# A nanobody against an ArnR1-like winged helix domain

The surface covered by the binder in this study was mostly helical, with small contributions from a strand and a loop, and it mixed aromatic, aliphatic and polar side chains. It belonged to an ArnR1-like winged helix-turn-helix domain-containing protein from Nitrososphaeria. All structures and binding verdicts here came from computation, not experiment.

Target sequence: MNREPINEDINPIYLNVAITESILLACIKGSSFSEIEFHIPRIIPTSKAVLRKYMHHLINNSFISYNRIRKVYLIEANGWDLLYSIYSQRESLVSDYADLIIKVESNNYDLEYQDKRTGST

Starting nanobody: EVQLLESGGGLVQAGDSLRLSCAASGRTSKIFLMGWFRQAPGKEREFVAAILWQVGETYYADSVKGRFTISRDNAKNTVYLQMNSLKPEDTAIYYCAALTGRGFRYPYFDSGYQYWGQGTQVTVSS

The two are predicted to dock like this:
Amino acid sequence: MNREPINEDINPIYLNVAITESILLACIKGSSFSEIEFHIPRIIPTSKAVLRKYMHHLINNSFISYNRIRKVYLIEANGWDLLYSIYSQRESLVSDYADLIIKVESNNYDLEYQDKRTGST
Amino acid sequence: EVQLLESGGGLVQAGDSLRLSCAASGRTSKIFLMGWFRQAPGKEREFVAAILWQVGETYYADSVKGRFTISRDNAKNTVYLQMNSLKPEDTAIYYCAALTGRGFRYPYFDSGYQYWGQGTQVTVSS
């Protein structure tokens, strides 16, 4: 009988930049989940199931929240910061938008290049 | 280092239209948000409209919704404010503002914008 592992497998969550950006933009003026499920798949390859997962992660890490009075999801300050970071990397001559992914841990995030670079700058 | 230059202000009558322009120069590729604010005599500067530079998403003060339209010309690095159905209470100095840095809080607050133009006067007579 093997010993139980002492350390649990703790993994960060990785989010696609394009899907995340689209949800954040939709939440600036406010969107219901039905509106998000209808509009976003029409402009980006994704599914309702994927969008539900993204909403869960974005809420849990305080990028968006639900406003009960307006019955919509709204971008939060952390979500504005993430949107700014995405735009800043899009304007960089060194980075390609397609090479970026969002690493999310404990209400924090990093933008990372996919593993195509070996040097630091 | 962004420089903003407003133009298009003037004296008009109630019900008229005007279009304000704000030409951006310098490191314009770093612009995240552009906005218009106005200040009437004896009043605090107030938000009018804003646009997210890259995607074109827009925001308006309630007092101007349906009458004013903010837009961007990508080729000219210029933001416009189309002002229709002008009222005497629209009389103010109109300022263009821009944000390029982190720390953005809310498009409606002037404290979030880093760069400002000199302003252009709009006067609406009754």

Numbering runs sequentially along each chain, without an antibody scheme. Every swap was made in the binder, and each round was compared with the reference, the best design up to that point. The first reference was the starting nanobody, which could not be placed reliably on the target.

## Round 1: S29→M and F104→K

What S29→M in CDR1 and F104→K in CDR3 did to predicted binding was weaken it. A small polar side chain became a longer hydrophobic one, and an aromatic ring became a flexible cation. Neither design docked convincingly, so contacts could not explain the loss.

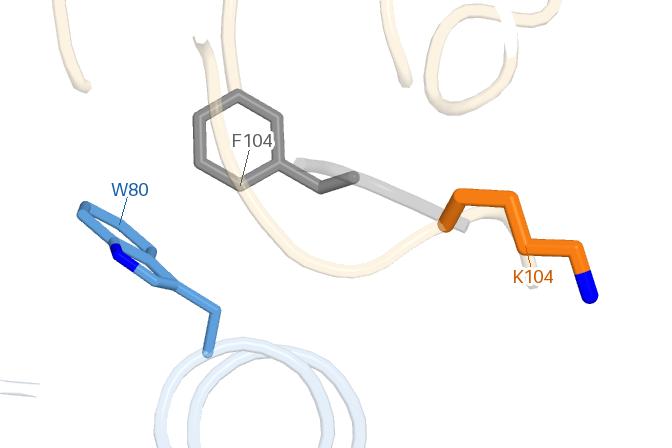
F104→K near target W80, with the old side chain in gray, the new one in orange and the target's residues in blue. Dashes in these pictures mark polar contacts in a single prediction; the text goes by what most predictions agree on, which may be fewer bonds.

## Round 2: R102→Q

Variant R102→Q, modelled against the target, showed a loss in affinity. The swap removed a positive charge from CDR3, but with the binding geometry still uncertain, no particular interaction could be blamed.

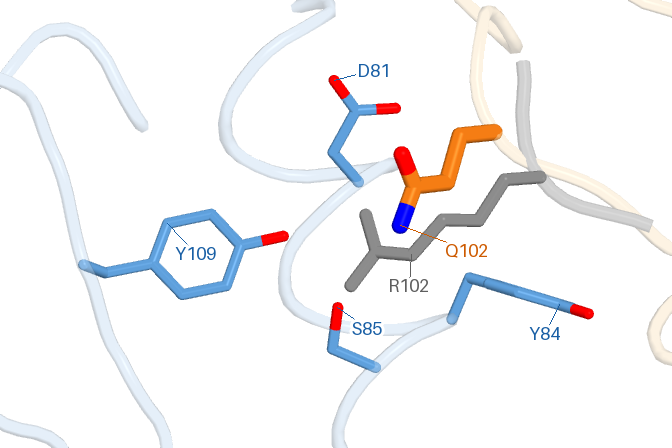
R102→Q with target D81, Y84, S85 and Y109.

## Round 3: Y59→F

When Y59→F was put into CDR2, predicted affinity rose. A credible pose emerged, with F59 resting against the target's I28 and W80. Phenylalanine is tyrosine without the hydroxyl, so a wholly nonpolar ring probably suited these hydrophobic neighbours better. This variant became the reference.

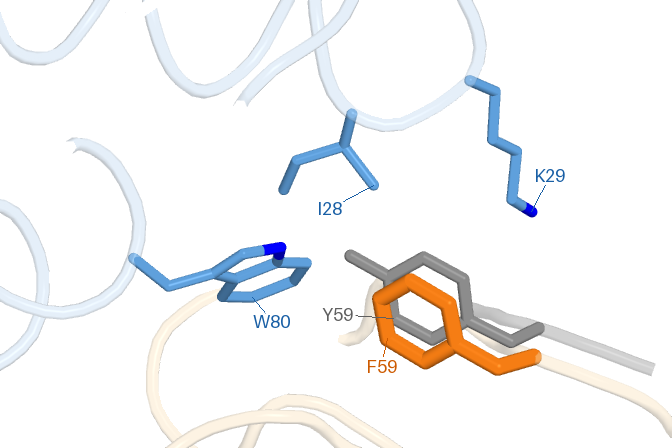
Y59→F with target I28, K29 and W80.

## Round 4: T58→N

The computed effect of T58→N in CDR2 was about neutral for binding. Both residues hydrogen-bonded to the target's K29 through the backbone, which may explain why the side chain mattered little. Binder R102 gained packing against target Y84 and a hydrogen bond to S85, without clear benefit. The reference stayed.

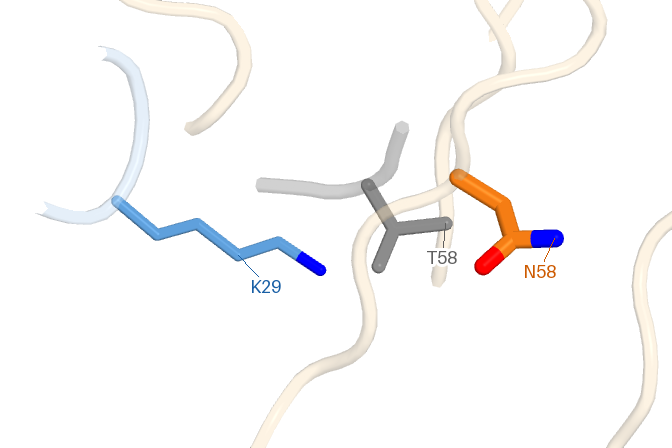
T58→N beside target K29.

## Round 5: R105→V and Y106→V

What R105→V and Y106→V did to modelled binding was weaken it sharply. In the reference, these CDR3 residues both met the target's W80: R105 grazed it and Y106 lay against it. With the valines, no dependable pose remained. Short, branched side chains may have lacked the reach or changed the loop's shape, though their separate effects were unknown.

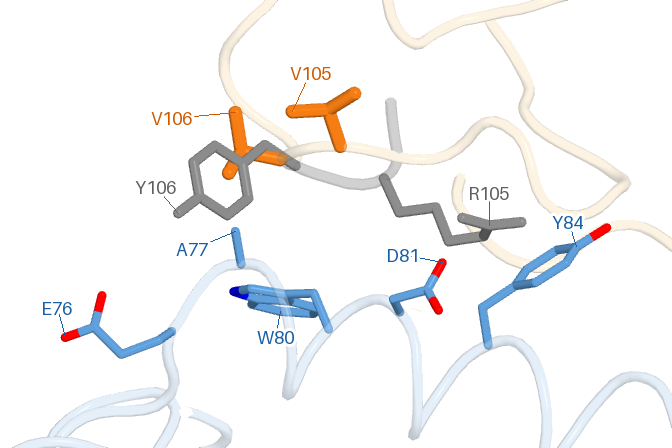
R105→V and Y106→V laid onto the earlier design's pose, with target E76, A77, W80, D81 and Y84.

## Round 6: Q54→H and R105→K

The variant with Q54→H in CDR2 and R105→K in CDR3 showed a gain in predicted affinity. Q54 had packed against the target's Y87 and hydrogen-bonded to E91. H54 kept both interactions and also packed against E91, plausibly because its ring offered a flat face as well as polar nitrogens.

K105 gave up arginine's light touch on target W80 and had no consistent partner, while binder R102 picked up target Y84 and S85. Neither swap could be credited alone, and both entered the reference.

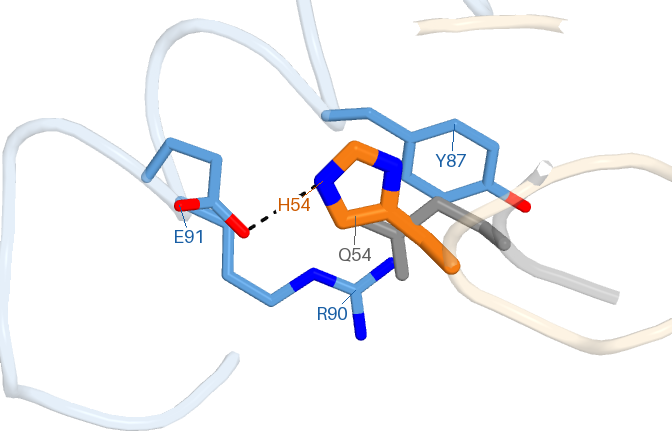
Q54→H with target Y87, R90 and E91.

## Round 7: E57→D, T58→A and F104→V

When E57→D and T58→A were put into CDR2 and F104→V into CDR3, computed affinity rose. The pose shifted, and the binder let go of the target's K29, losing the salt bridge from E57, the backbone hydrogen bond from T58 and packing from F59. The shorter D57 only brushed target L25, and A58 made no lasting contact. Binder R102 also left target Y84 and S85.

In exchange, V104 nestled against target D81 and Y84, where F104 had found no stable partner. In CDR1, S29 and I31 formed backbone hydrogen bonds to target Y87, and L33 reached target W80. A smaller side chain at 104 may have allowed this seating, but no variant isolated it. All three swaps were carried forward.

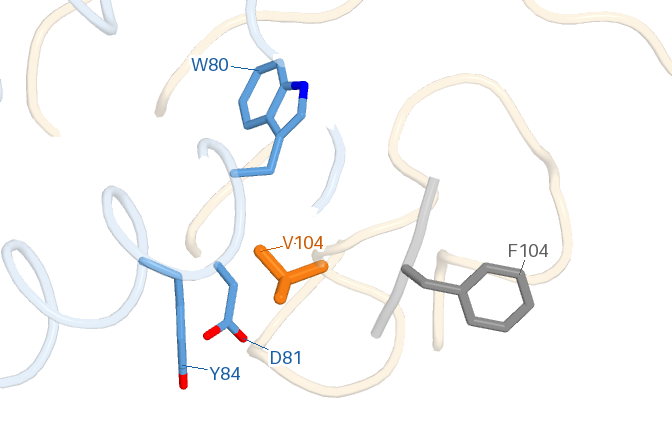
F104→V with target W80, D81 and Y84, the old binder laid onto the new pose.

## Round 8: K30→S, F59→Y and P107→L

Together, K30→S in CDR1, F59→Y in CDR2 and P107→L in CDR3 were strongly unfavorable for predicted binding. K30 had only skimmed the target's Y87, whereas F59 had packed against I28 and W80, and P107 against W80. The variant had no trustworthy pose. Disturbing the packing around the tryptophan was a plausible cause, although this round could not divide the blame.

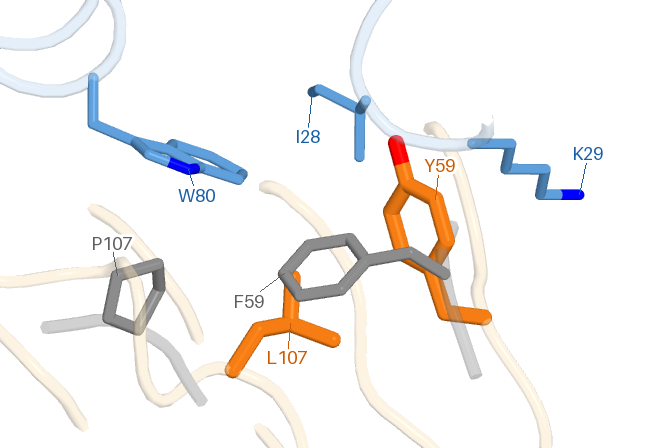
F59→Y and P107→L with target I28, K29 and W80.

## Round 9: Y106→D and P107→L

What Y106→D and P107→L in CDR3 did to computed binding was weaken it. Neither residue at 106 held a steady contact, and L107 still leaned on the target's W80, but the pose moved. Binder S29 and I31 lost their hydrogen bonds to target Y87, and L33 left W80. New packing of binder H54, V55 and R102 against target E91, Y87 and D81, respectively, apparently did not compensate.

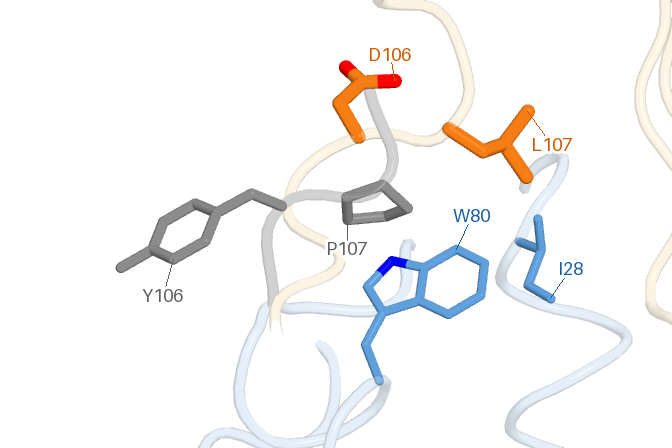
P107→L and Y106→D with target I28 and W80.

## Round 10: F59→Y, L99→V and Y106→D

The variant combining F59→Y with the CDR3 swaps L99→V and Y106→D showed a large loss in modelled affinity. Y59 kept the target's I28 but traded W80 for K29. Position 99 had no regular target contact before or after, and D106 barely reached W80. Binder R102 regained target Y84 and S85, but the CDR1 hydrogen bonds to Y87 and the packing of L33 on W80 again disappeared.

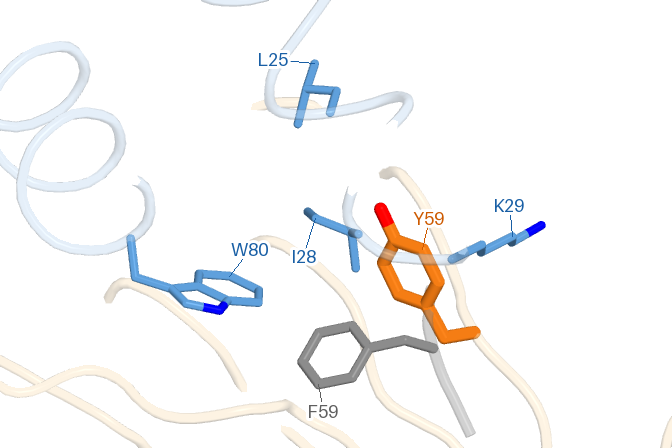
F59→Y with target L25, I28, K29 and W80.

## Round 11: K30→M, H54→M and G101→L

When K30→M, H54→M and G101→L were put into the binder, one in each CDR, predicted affinity fell steeply. H54 had packed against the target's Y87, while K30 lightly touched Y87 and G101 lightly touched Y84. The variant could not be docked with confidence. Losing the histidine ring or crowding the space at glycine might have been responsible, but neither was tested alone.

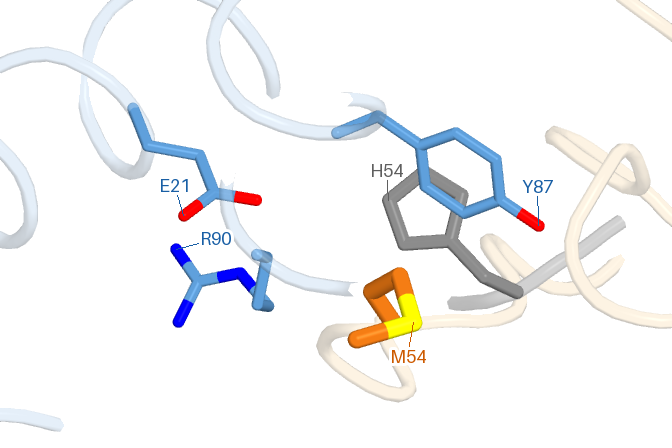
H54→M with target E21, Y87 and R90.

## Round 12: Y106→D

On its own, Y106→D was unfavorable for computed binding. Neither side chain engaged the target steadily, so the effect was probably indirect, perhaps through the shape of CDR3. The CDR1 hydrogen bonds to target Y87 vanished, as did the packing of binder L52 on W80. Binder V55 gained target Y87, and R102 gained Y84 and a salt bridge to D81, evidently too little in return.

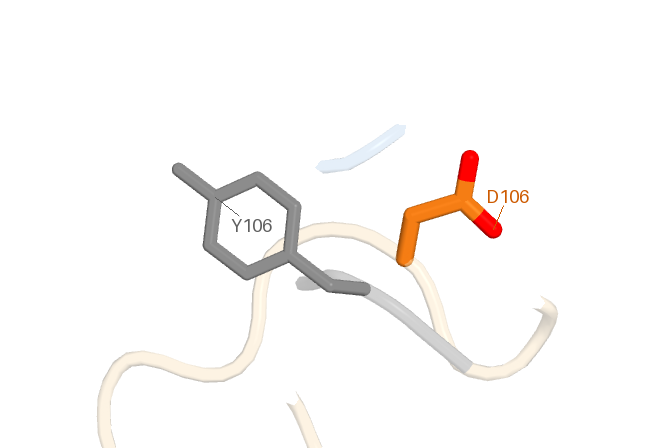
Y106→D, with no target residue close enough to be drawn.

## Round 13: F59→Y

What F59→Y alone did to predicted binding was weaken it greatly. The ring still packed against the target's I28 and W80, but binder K105 lost a hydrogen bond it made to target N78 in the reference. These contacts hardly explained so large a drop. Together with round 3, the result suggested that a hydroxyl was costly to accommodate beside this nonpolar patch.

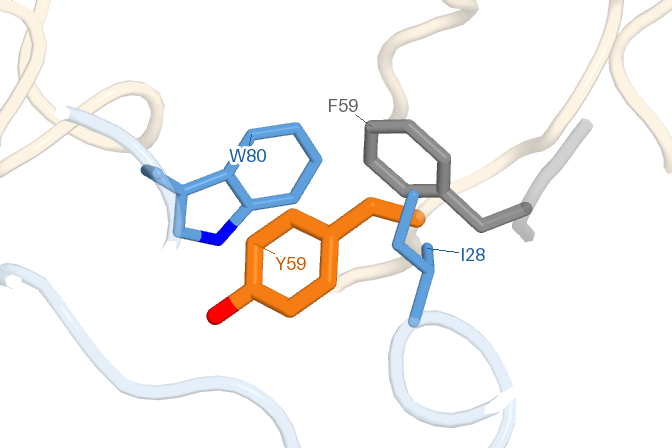
F59→Y with target I28 and W80.

## Round 14: P107→L

Variant P107→L showed a large loss in computed affinity. Proline had rested on the target's W80, and with leucine no reliable pose was found. Proline both restrains a backbone and stacks well on aromatic rings, and either property may have mattered. The same swap had cost less alongside Y106→D in round 9, so its effect depended on context.

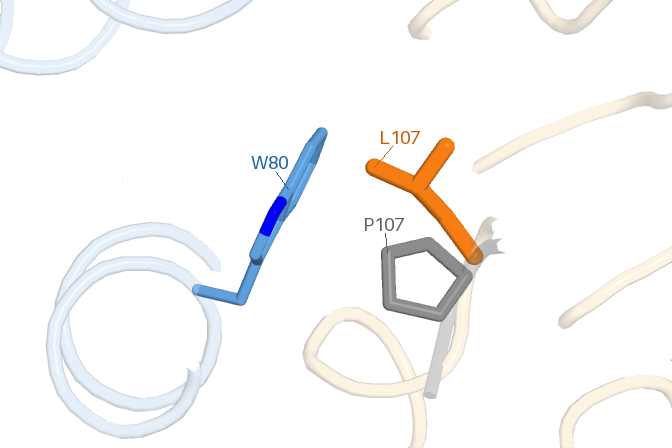
P107→L laid onto the earlier design's pose, with target W80.

## Round 15: P107→L and F109→L

When P107→L and F109→L were put into CDR3, modelled affinity fell sharply. Binder F109 had no persistent target contact, whereas P107 had packed against W80. The pose again became uncertain. Replacing the proline had been enough to do that alone, and F109→L offered no rescue.

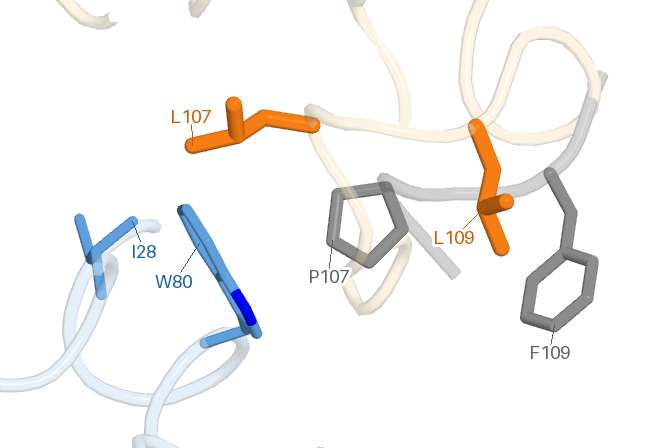
P107→L and F109→L with target I28 and W80.

## The resulting design

The best design was that of round 7, carrying Q54→H, E57→D, T58→A, Y59→F, F104→V and R105→K. Its predicted binding was far better than that of the start, although the modelled interface was only moderately confident.

Final nanobody: EVQLLESGGGLVQAGDSLRLSCAASGRTSKIFLMGWFRQAPGKEREFVAAILWHVGDAFYADSVKGRFTISRDNAKNTVYLQMNSLKPEDTAIYYCAALTGRGVKYPYFDSGYQYWGQGTQVTVSS

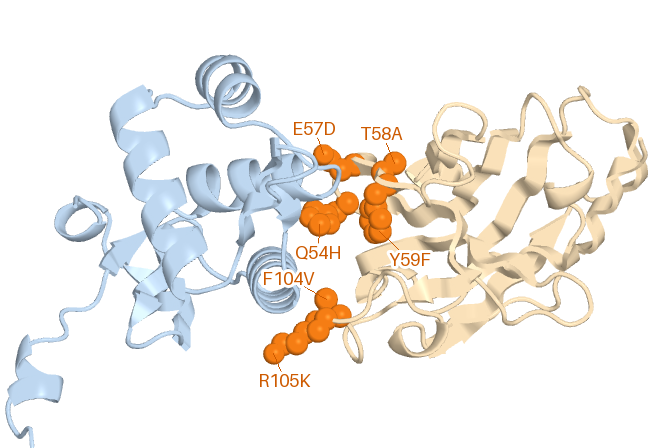
The whole final complex, with the target in pale blue, the binder in pale orange and the side chains that differ from the start as orange spheres.

## What this target wants from a binder

The predictions favored nonpolar packing around the target's W80, supplied by binder F32, L33, L52, F59 and P107. The clearest preferences were phenylalanine at 59, which also covered target I28, and proline at 107. Binder F32, never varied, also lay against target L83, Y84 and Y87.

Around this core, the favored design held target Y87 with the H54 ring and backbone hydrogen bonds from S29 and I31, and target Y84 with a backbone hydrogen bond from T100. Compact V104 fitted against target D81 and Y84, while the long K105 packed against A77 and D81 and hydrogen-bonded to N78. The residues at 54, 104 and 105 were supported only in combination with other swaps.

The predictions argued against tyrosine at 59, leucine at 107 and aspartate at 106, even though the last position made no steady target contact. Extra contacts from binder R102 were no dependable sign of progress, and every variant that gained them while losing the CDR1 hold on Y87 fared worse. Binder framework K65 remained close to the like-charged target R70, a possible repulsion that no round tested.